# Side-chain swaps in a nanobody against a peptidoglycan binding-like domain

Our target is a peptidoglycan binding-like domain-containing protein from Streptomycetaceae: MTKQPPATVTTTRVAPPENPVPRGPANSCNYTSSRPTIRRGSSGAAVQQAQCYLNLSMTGVSMPEDGDFGPVTEAATRRFQRCAGITVDGLIGPQTWSYLIYWADSSTYLC

Our starting nanobody, numbered sequentially along its chain, is: QVQLQESGGGLVQPGGSLRLSCAASGTGASVNAMGWYRQAPGKERELVASISGSGRLEYAESVEGRFTISRDNVKNTLYLQMNSLKPEDTAMYYCRDKRSKSWGQGTQVTVSS

Co-folded model of the target and the binder:
Amino acid sequence: MTKQPPATVTTTRVAPPENPVPRGPANSCNYTSSRPTIRRGSSGAAVQQAQCYLNLSMTGVSMPEDGDFGPVTEAATRRFQRCAGITVDGLIGPQTWSYLIYWADSSTYLC
Amino acid sequence: QVQLQESGGGLVQPGGSLRLSCAASGTGASVNAMGWYRQAPGKERELVASISGSGRLEYAESVEGRFTISRDNVKNTLYLQMNSLKPEDTAMYYCRDKRSKSWGQGTQVTVSS
Repeated sequence: MTKQPPATVTTTRVAPPENPVPRGPANSCNYTSSRPTIRRGSSGAAVQQAQCYLNLSMTGVSMPEDGDFGPVTEAATRRFQRCAGITVDGLIGPQTWSYLIYWADSSTYLC
Repeated sequence: QVQLQESGGGLVQPGGSLRLSCAASGTGASVNAMGWYRQAPGKERELVASISGSGRLEYAESVEGRFTISRDNVKNTLYLQMNSLKPEDTAMYYCRDKRSKSWGQGTQVTVSS
């Protein structure tokens, strides 16, 4: 069973921001828009992107966004997958990317 | 590193209003997912309202329709407009920056007749 966002969504009374929400590097993950399947041994901008999303998604995860998919990145990936209730294989494929994007944007943490 | 400073708390009568501010500064202080939390004496810190990285808003059921979260991206300031305040809203209110996981120092809100 996948972990869903909290069900405490409240009233839709929302004042739209007067200014657009900026997407700067300090508050978002802007290494690449590419979503290849990556795993232990992968390197490059997609790995940096995933590391950034993992850091954002979980309070207990803080790793360098160095683009090297090593043991720390694999462990964080497996933890993310376990908390999210999806296949725990340490691979970041389409399903894991989708969940990472959701939880990185969320105002709360997956776990 | 991001530094957060809350302000705008105080003593108010039931049914009154307050507006809290959380000024974000420092390296990396820009739009991000942020939230307001509160902690009453003897209770766990709980989420009150939050804004996601894409600007989506969420509210705790207990504040539904009474509180409004907003953010000024030019000033890097998060706001919480609190209307129709009740004694059970009495708490220390904190803001939190998601990326840095930083908390502010808190601002006290006391609702008492």

Every structure and binding outcome here comes from prediction, and none has been measured.

1. We begin with G53A, in the nanobody's CDR2, and the predicted strength of binding persists. Glycine makes a backbone-to-backbone hydrogen bond with target D105. Alanine retains it and adds contact with target N27 and D105 in a shifted pose, to no clear benefit. We keep the starting design.

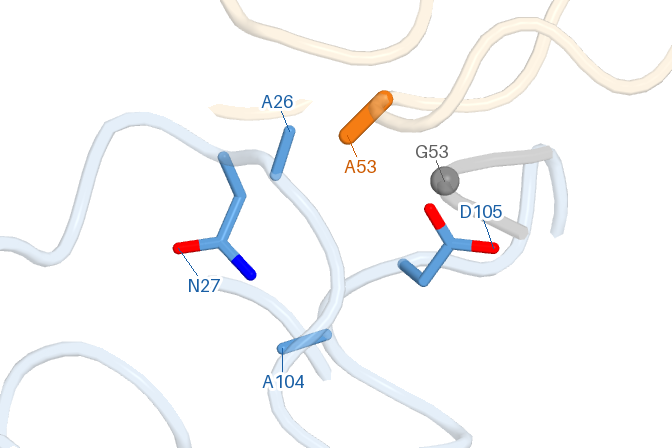
G53A near target N27 and D105, with the old side chain gray, the new one orange and target residues blue. These views use one predicted model apiece and draw its polar contacts as dashes; only those that persist from model to model count as bonds in the text.

2. With K101D, in CDR3, predicted affinity is lower than in the best design so far. Lysine hydrogen-bonds to the backbone of target N55 and V61 and lies against T59 and Y109. Aspartate is short and cannot donate to backbone carbonyls, which may be why this variant has no reliable placement.

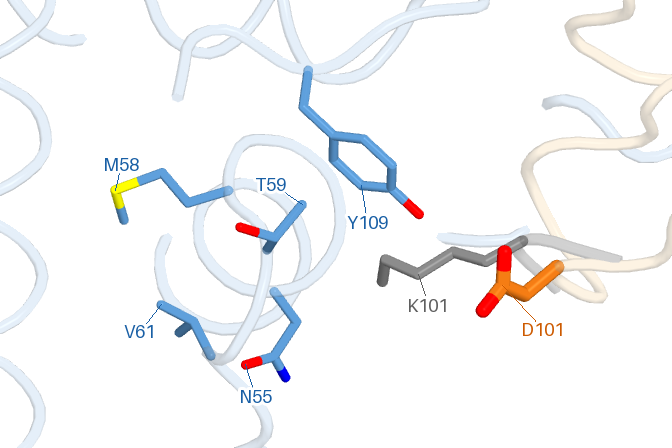
K101D with target N55, T59, V61 and Y109.

3. We set S52K/Y59G against the best design so far, and its modelled binding is inferior. In CDR2, lysine trades serine's hydrogen bond to target D105 for a salt bridge, while position 59 has no lasting contact either way. The pose moves, and binder S50 loses its hydrogen bond to target S107. We cannot tell which swap is responsible.

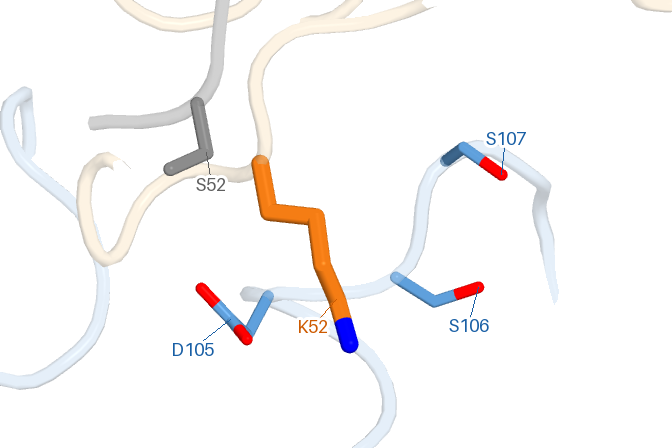
S52K beside target D105, S106 and S107.

4. Once we make I51G, in CDR2, binding is expected to decrease. Isoleucine only grazes target S107, whereas glycine hydrogen-bonds to it through the backbone. But the nanobody repositions, losing the bond from its S50 to target S107 and the salt bridge from its R99 to target E65. Perhaps the isoleucine supports the loop's shape.

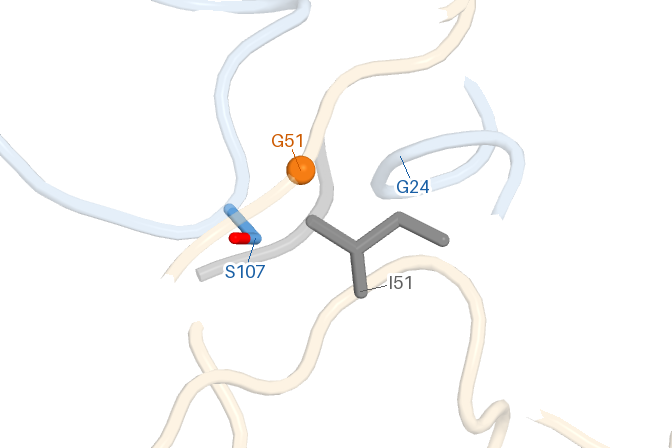
I51G near target S107, with the old binder laid onto the new pose.

5. For R96V/D97Y, in CDR3, the predicted strength of binding shrinks sharply. Arginine rests on target Y109, and aspartate just brushes it. With both charged residues replaced, the variant cannot be placed with confidence, so we have no new contacts to interpret.

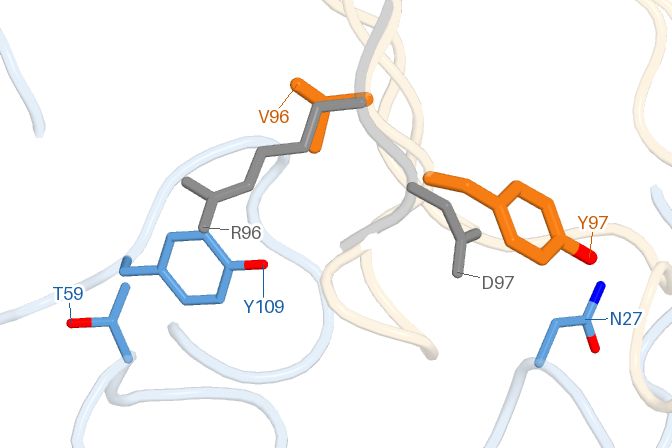
R96V/D97Y near target T59 and Y109, with the variant laid onto the earlier pose.

6. Next is G55I, whose computed affinity is lower. This CDR2 glycine has no consistent target contact, yet isoleucine leaves the pose uncertain. Glycine allows backbone angles that branched residues resist, so the loop may need it to turn.

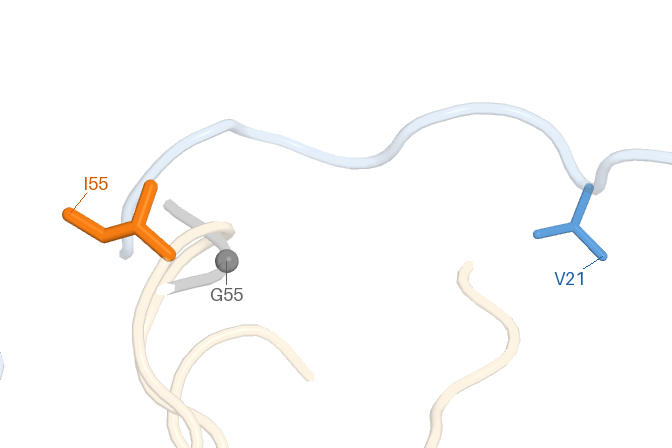
G55I with target V21.

7. We compare S54D with the best design so far, and predicted binding is practically indistinguishable. This CDR2 serine hydrogen-bonds to target D105; aspartate instead forms a salt bridge with target R23. The shift brings binder R56 close to that like-charged arginine and breaks binder G53's backbone pairing with D105. Gains and losses may cancel, and we retain serine.

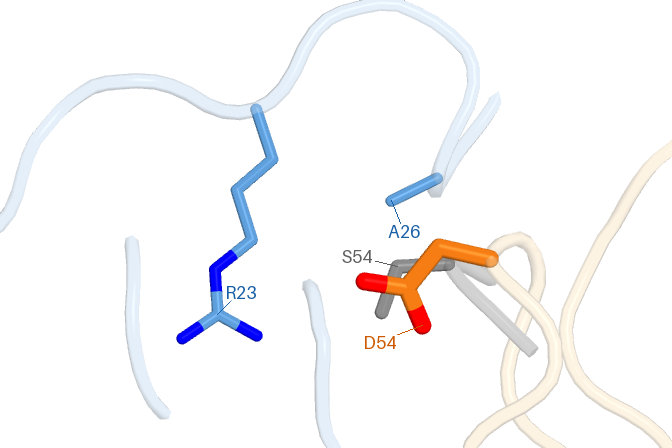
S54D near target R23 and A26, with the old binder laid onto the new pose.

8. With G53Q, binding is expected to stay about level. Like alanine, glutamine preserves the backbone bond to target D105 and leans against target N27. There seems to be room for a side chain but little reward, so glycine stays.

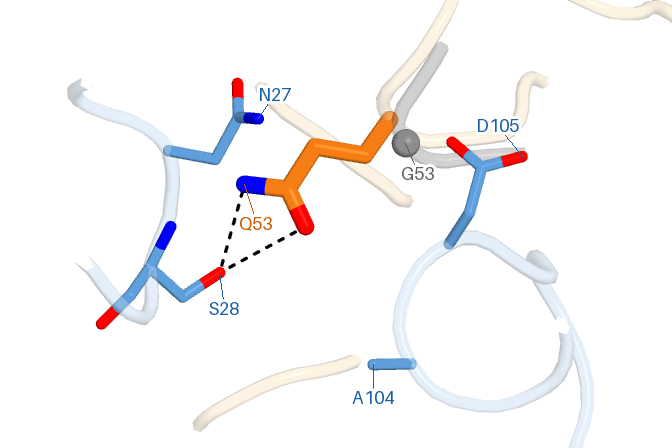
G53Q beside target N27 and D105.

9. For A33P, in CDR1, the predicted strength of binding grows. Alanine hardly reaches target D105, S106 and S107, while proline's ring sits against that stretch. As the pose adjusts, binder N32 bonds to the backbone of target S28, and binder K98 meets target L56 but loses its bond to A104. Closer packing and a stiffer loop plausibly help. This becomes the best design so far.

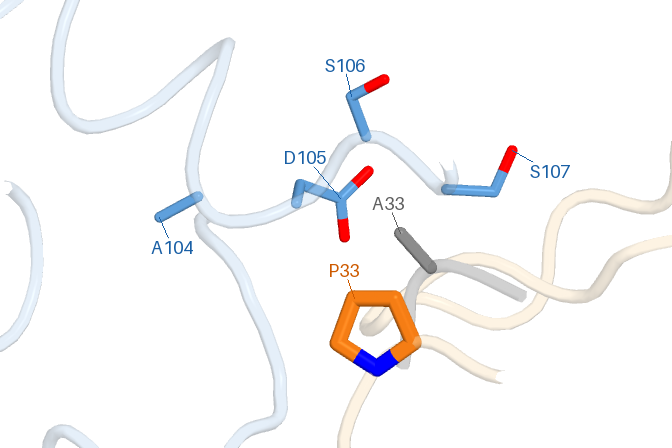
A33P beside target D105, S106 and S107.

10. On that background, V31I has much the same predicted affinity. Valine skims target A26, N27 and S28 from CDR1, and the larger isoleucine settles against target P25. That extra nonpolar contact appears to add little, so we keep valine.

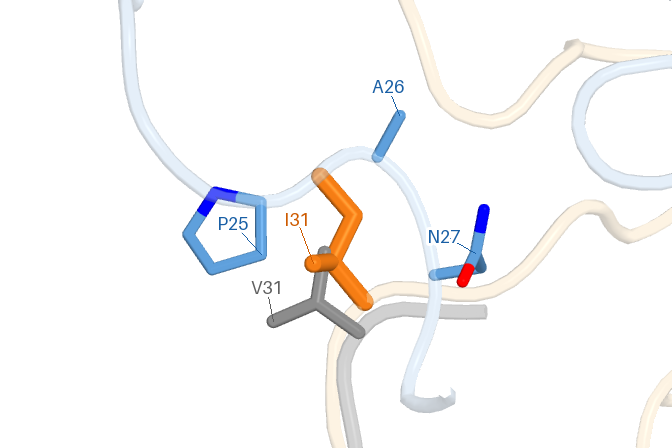
V31I near target P25, A26 and N27.

11. We set G53P against the best design so far, and modelled binding is inferior. Proline still touches target D105, but the pose shifts and glycine's backbone hydrogen bonds to it disappear. Proline has no amide hydrogen to donate, a likely cause of the loss.

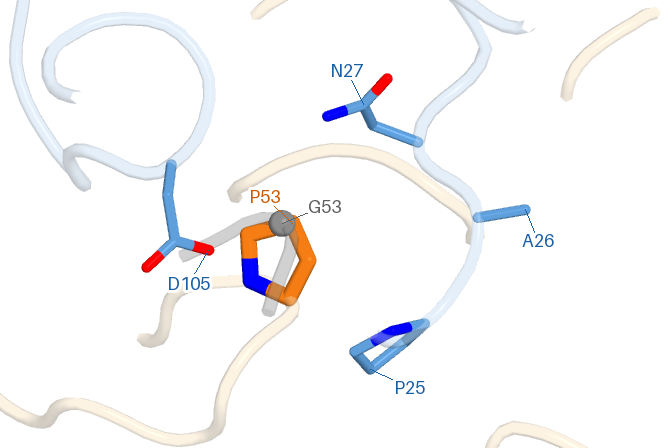
G53P beside target N27 and D105.

12. Once we introduce R56Q/R99A, binding is expected to decrease. In CDR2, R56 by now only brushes target D105, and glutamine finds no stable partner. In CDR3, R99 hydrogen-bonds to target S28, covers L56 and forms a salt bridge with E65; alanine keeps just a faint touch on L56. Losing R99 looks the costlier swap, though neither is tested alone.

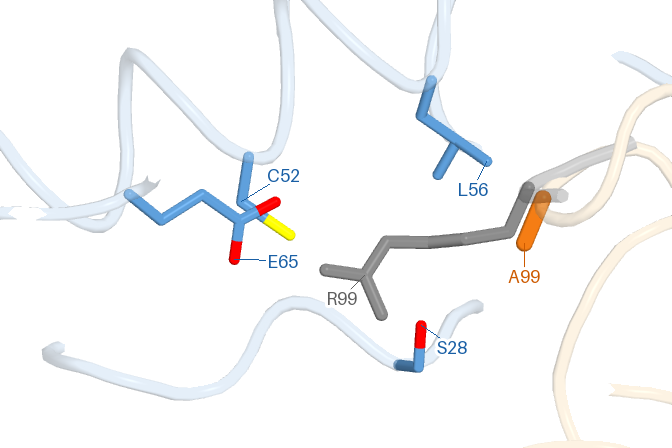
R99A with target S28, L56 and E65.

13. For E58R/R96H, the predicted strength of binding grows. In CDR2, glutamate's hydrogen bond to target S107 gives way to arginine's glancing contact with target P5, S107 and T108. In CDR3, R96 has only light contact with target T59 and Y109, whereas histidine sets its ring against Y109. The pose shifts, bringing binder S30 onto target S28. We cannot divide the credit, and both swaps enter the best design so far.

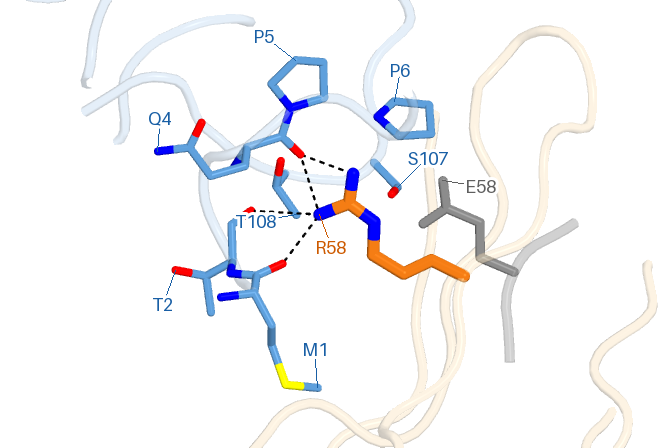
E58R near target P5, S107 and T108.

14. With P33N/S50Q, computed affinity is lower. Asparagine exchanges proline's packing against target S106 and S107 for a hydrogen bond to the backbone of A104. In CDR2, glutamine exchanges serine's bond to target S107 for one to the backbone of S106. Binder S30 and N32 lose target S28, and binder G53 loses its backbone pairing with D105. The new bonds apparently fail to compensate.

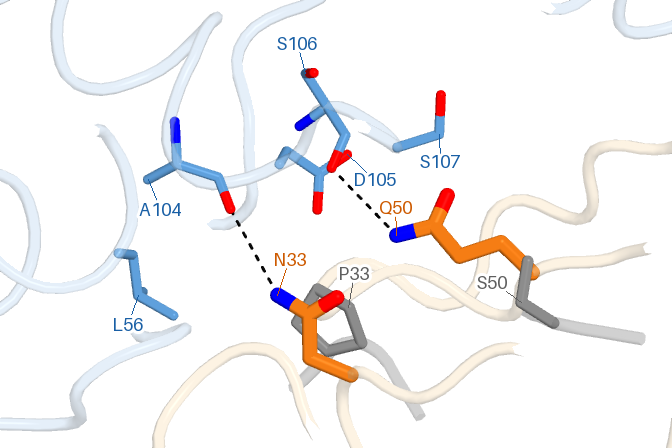
P33N/S50Q beside target A104, S106 and S107.

15. We compare G53V with the best design so far, and its predicted binding is inferior. Valine keeps the backbone bonds to target D105 and touches N27, much as alanine and glutamine do, so the contacts don't explain this. The pose moves, and branching next to the backbone may strain the loop.

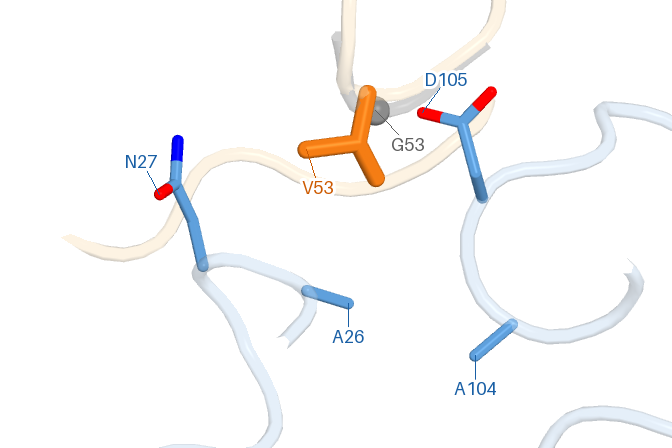
G53V near target N27 and D105, with the old binder laid onto the new pose.

16. Once we make R58V, binding is expected to decrease. Arginine lightly touches target P5, S107 and T108; valine reaches only S107, in a shifted pose. Such faint contacts explain little, although length or positive charge may matter.

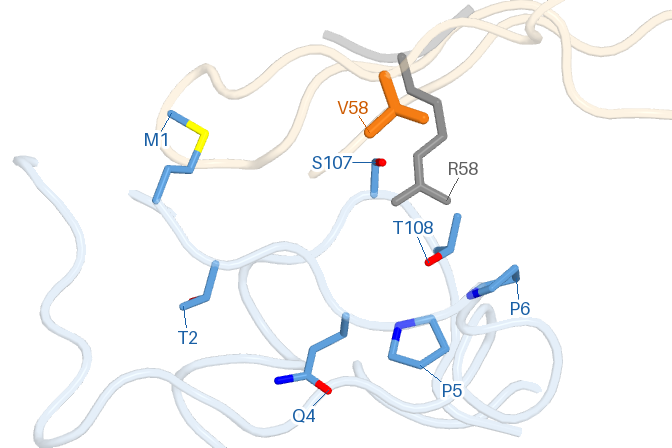
R58V near target P5, S107 and T108.

17. For P33N/G53Q, the predicted strength of binding shrinks greatly. The nanobody docks differently: asparagine lies on target L56 instead of S106 and S107, and glutamine abandons D105 for the backbone of target C29, also touching L56 and A104. Since G53Q alone is tolerated in an earlier design, we suspect the missing proline, or the combination.

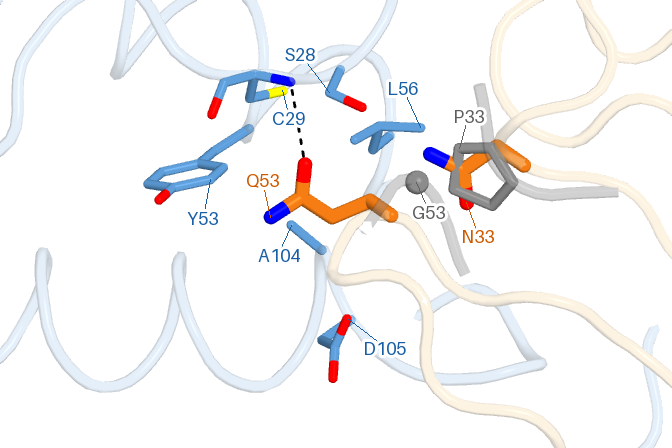
P33N/G53Q near target C29, L56 and D105, with the old binder laid onto the new pose.

18. With R58K, modelled affinity is about the same. Lysine grazes target S107 and T108 as arginine does, though it misses P5. Taken with valine, this suggests that a long, positive side chain suits the position. We keep arginine.

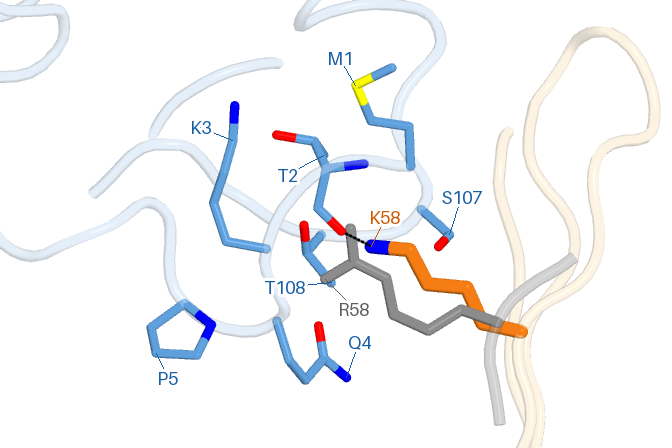
R58K near target P5, S107 and T108.

19. We set H96Y/K98L against the best design so far, and predicted binding is far inferior. Tyrosine keeps histidine's contact with target Y109 and adds a hydrogen bond. Leucine retains a backbone bond to Y109 and lies along target S107 to Y109, but cannot make lysine's bonds to the backbone of W103, S106 and T108. Those carbonyls, where a target helix ends, suit a positive amine. Its removal is the likelier cause, though the swaps come together.

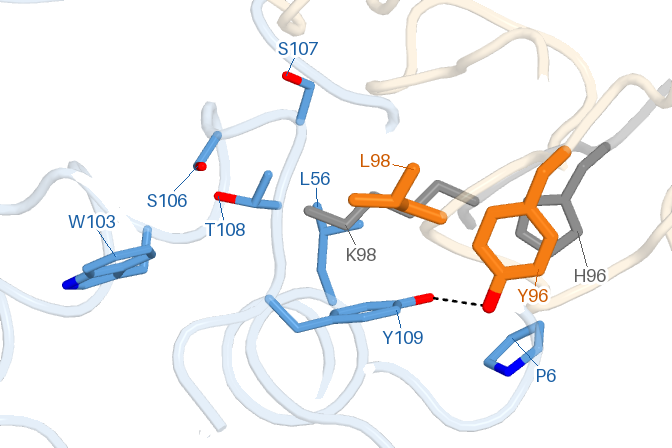
H96Y/K98L with target W103, S106, T108 and Y109.

The best design overall therefore carries A33P/E58R/R96H. It is predicted to bind far better than the start, with moderate confidence in the modelled interface: QVQLQESGGGLVQPGGSLRLSCAASGTGASVNPMGWYRQAPGKERELVASISGSGRLRYAESVEGRFTISRDNVKNTLYLQMNSLKPEDTAMYYCHDKRSKSWGQGTQVTVSS

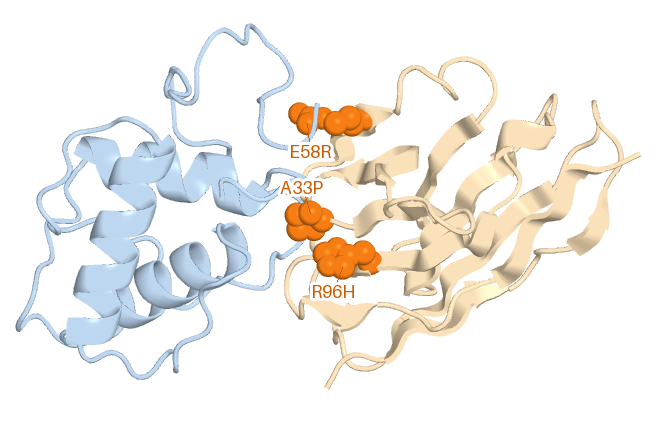
The final complex, with the target pale blue, the binder pale orange and side chains that differ from the start as orange spheres.

So what does this target want? The predictions favor a binder that grips its stretch from W103 to Y109. In CDR3, they favor lysines at 98 and 101 to reach target backbone carbonyls, and arginine at 99 to cover target L56 and pair with E65. Histidine at 96 rests on target Y109, although its own contribution is never isolated.

In CDR1, the predictions favor proline at 33, fitted against target S106 and S107. In CDR2, they favor small hydrogen-bonding residues: serine at 50 for target S107, and serines at 52 and 54 around target D105, which binder R56 also meets. Binder position 53 pairs with the D105 backbone and tolerates glycine, alanine or glutamine, while 58 prefers arginine or lysine to valine.

They disfavor proline or valine at binder position 53, glycine at 51, isoleucine at 55, and variants that remove P33 or the positive side chains at 98, 99 or 101. A new hydrogen bond or salt bridge alone is no promise of better predicted binding here, particularly when it displaces the contacts already in place.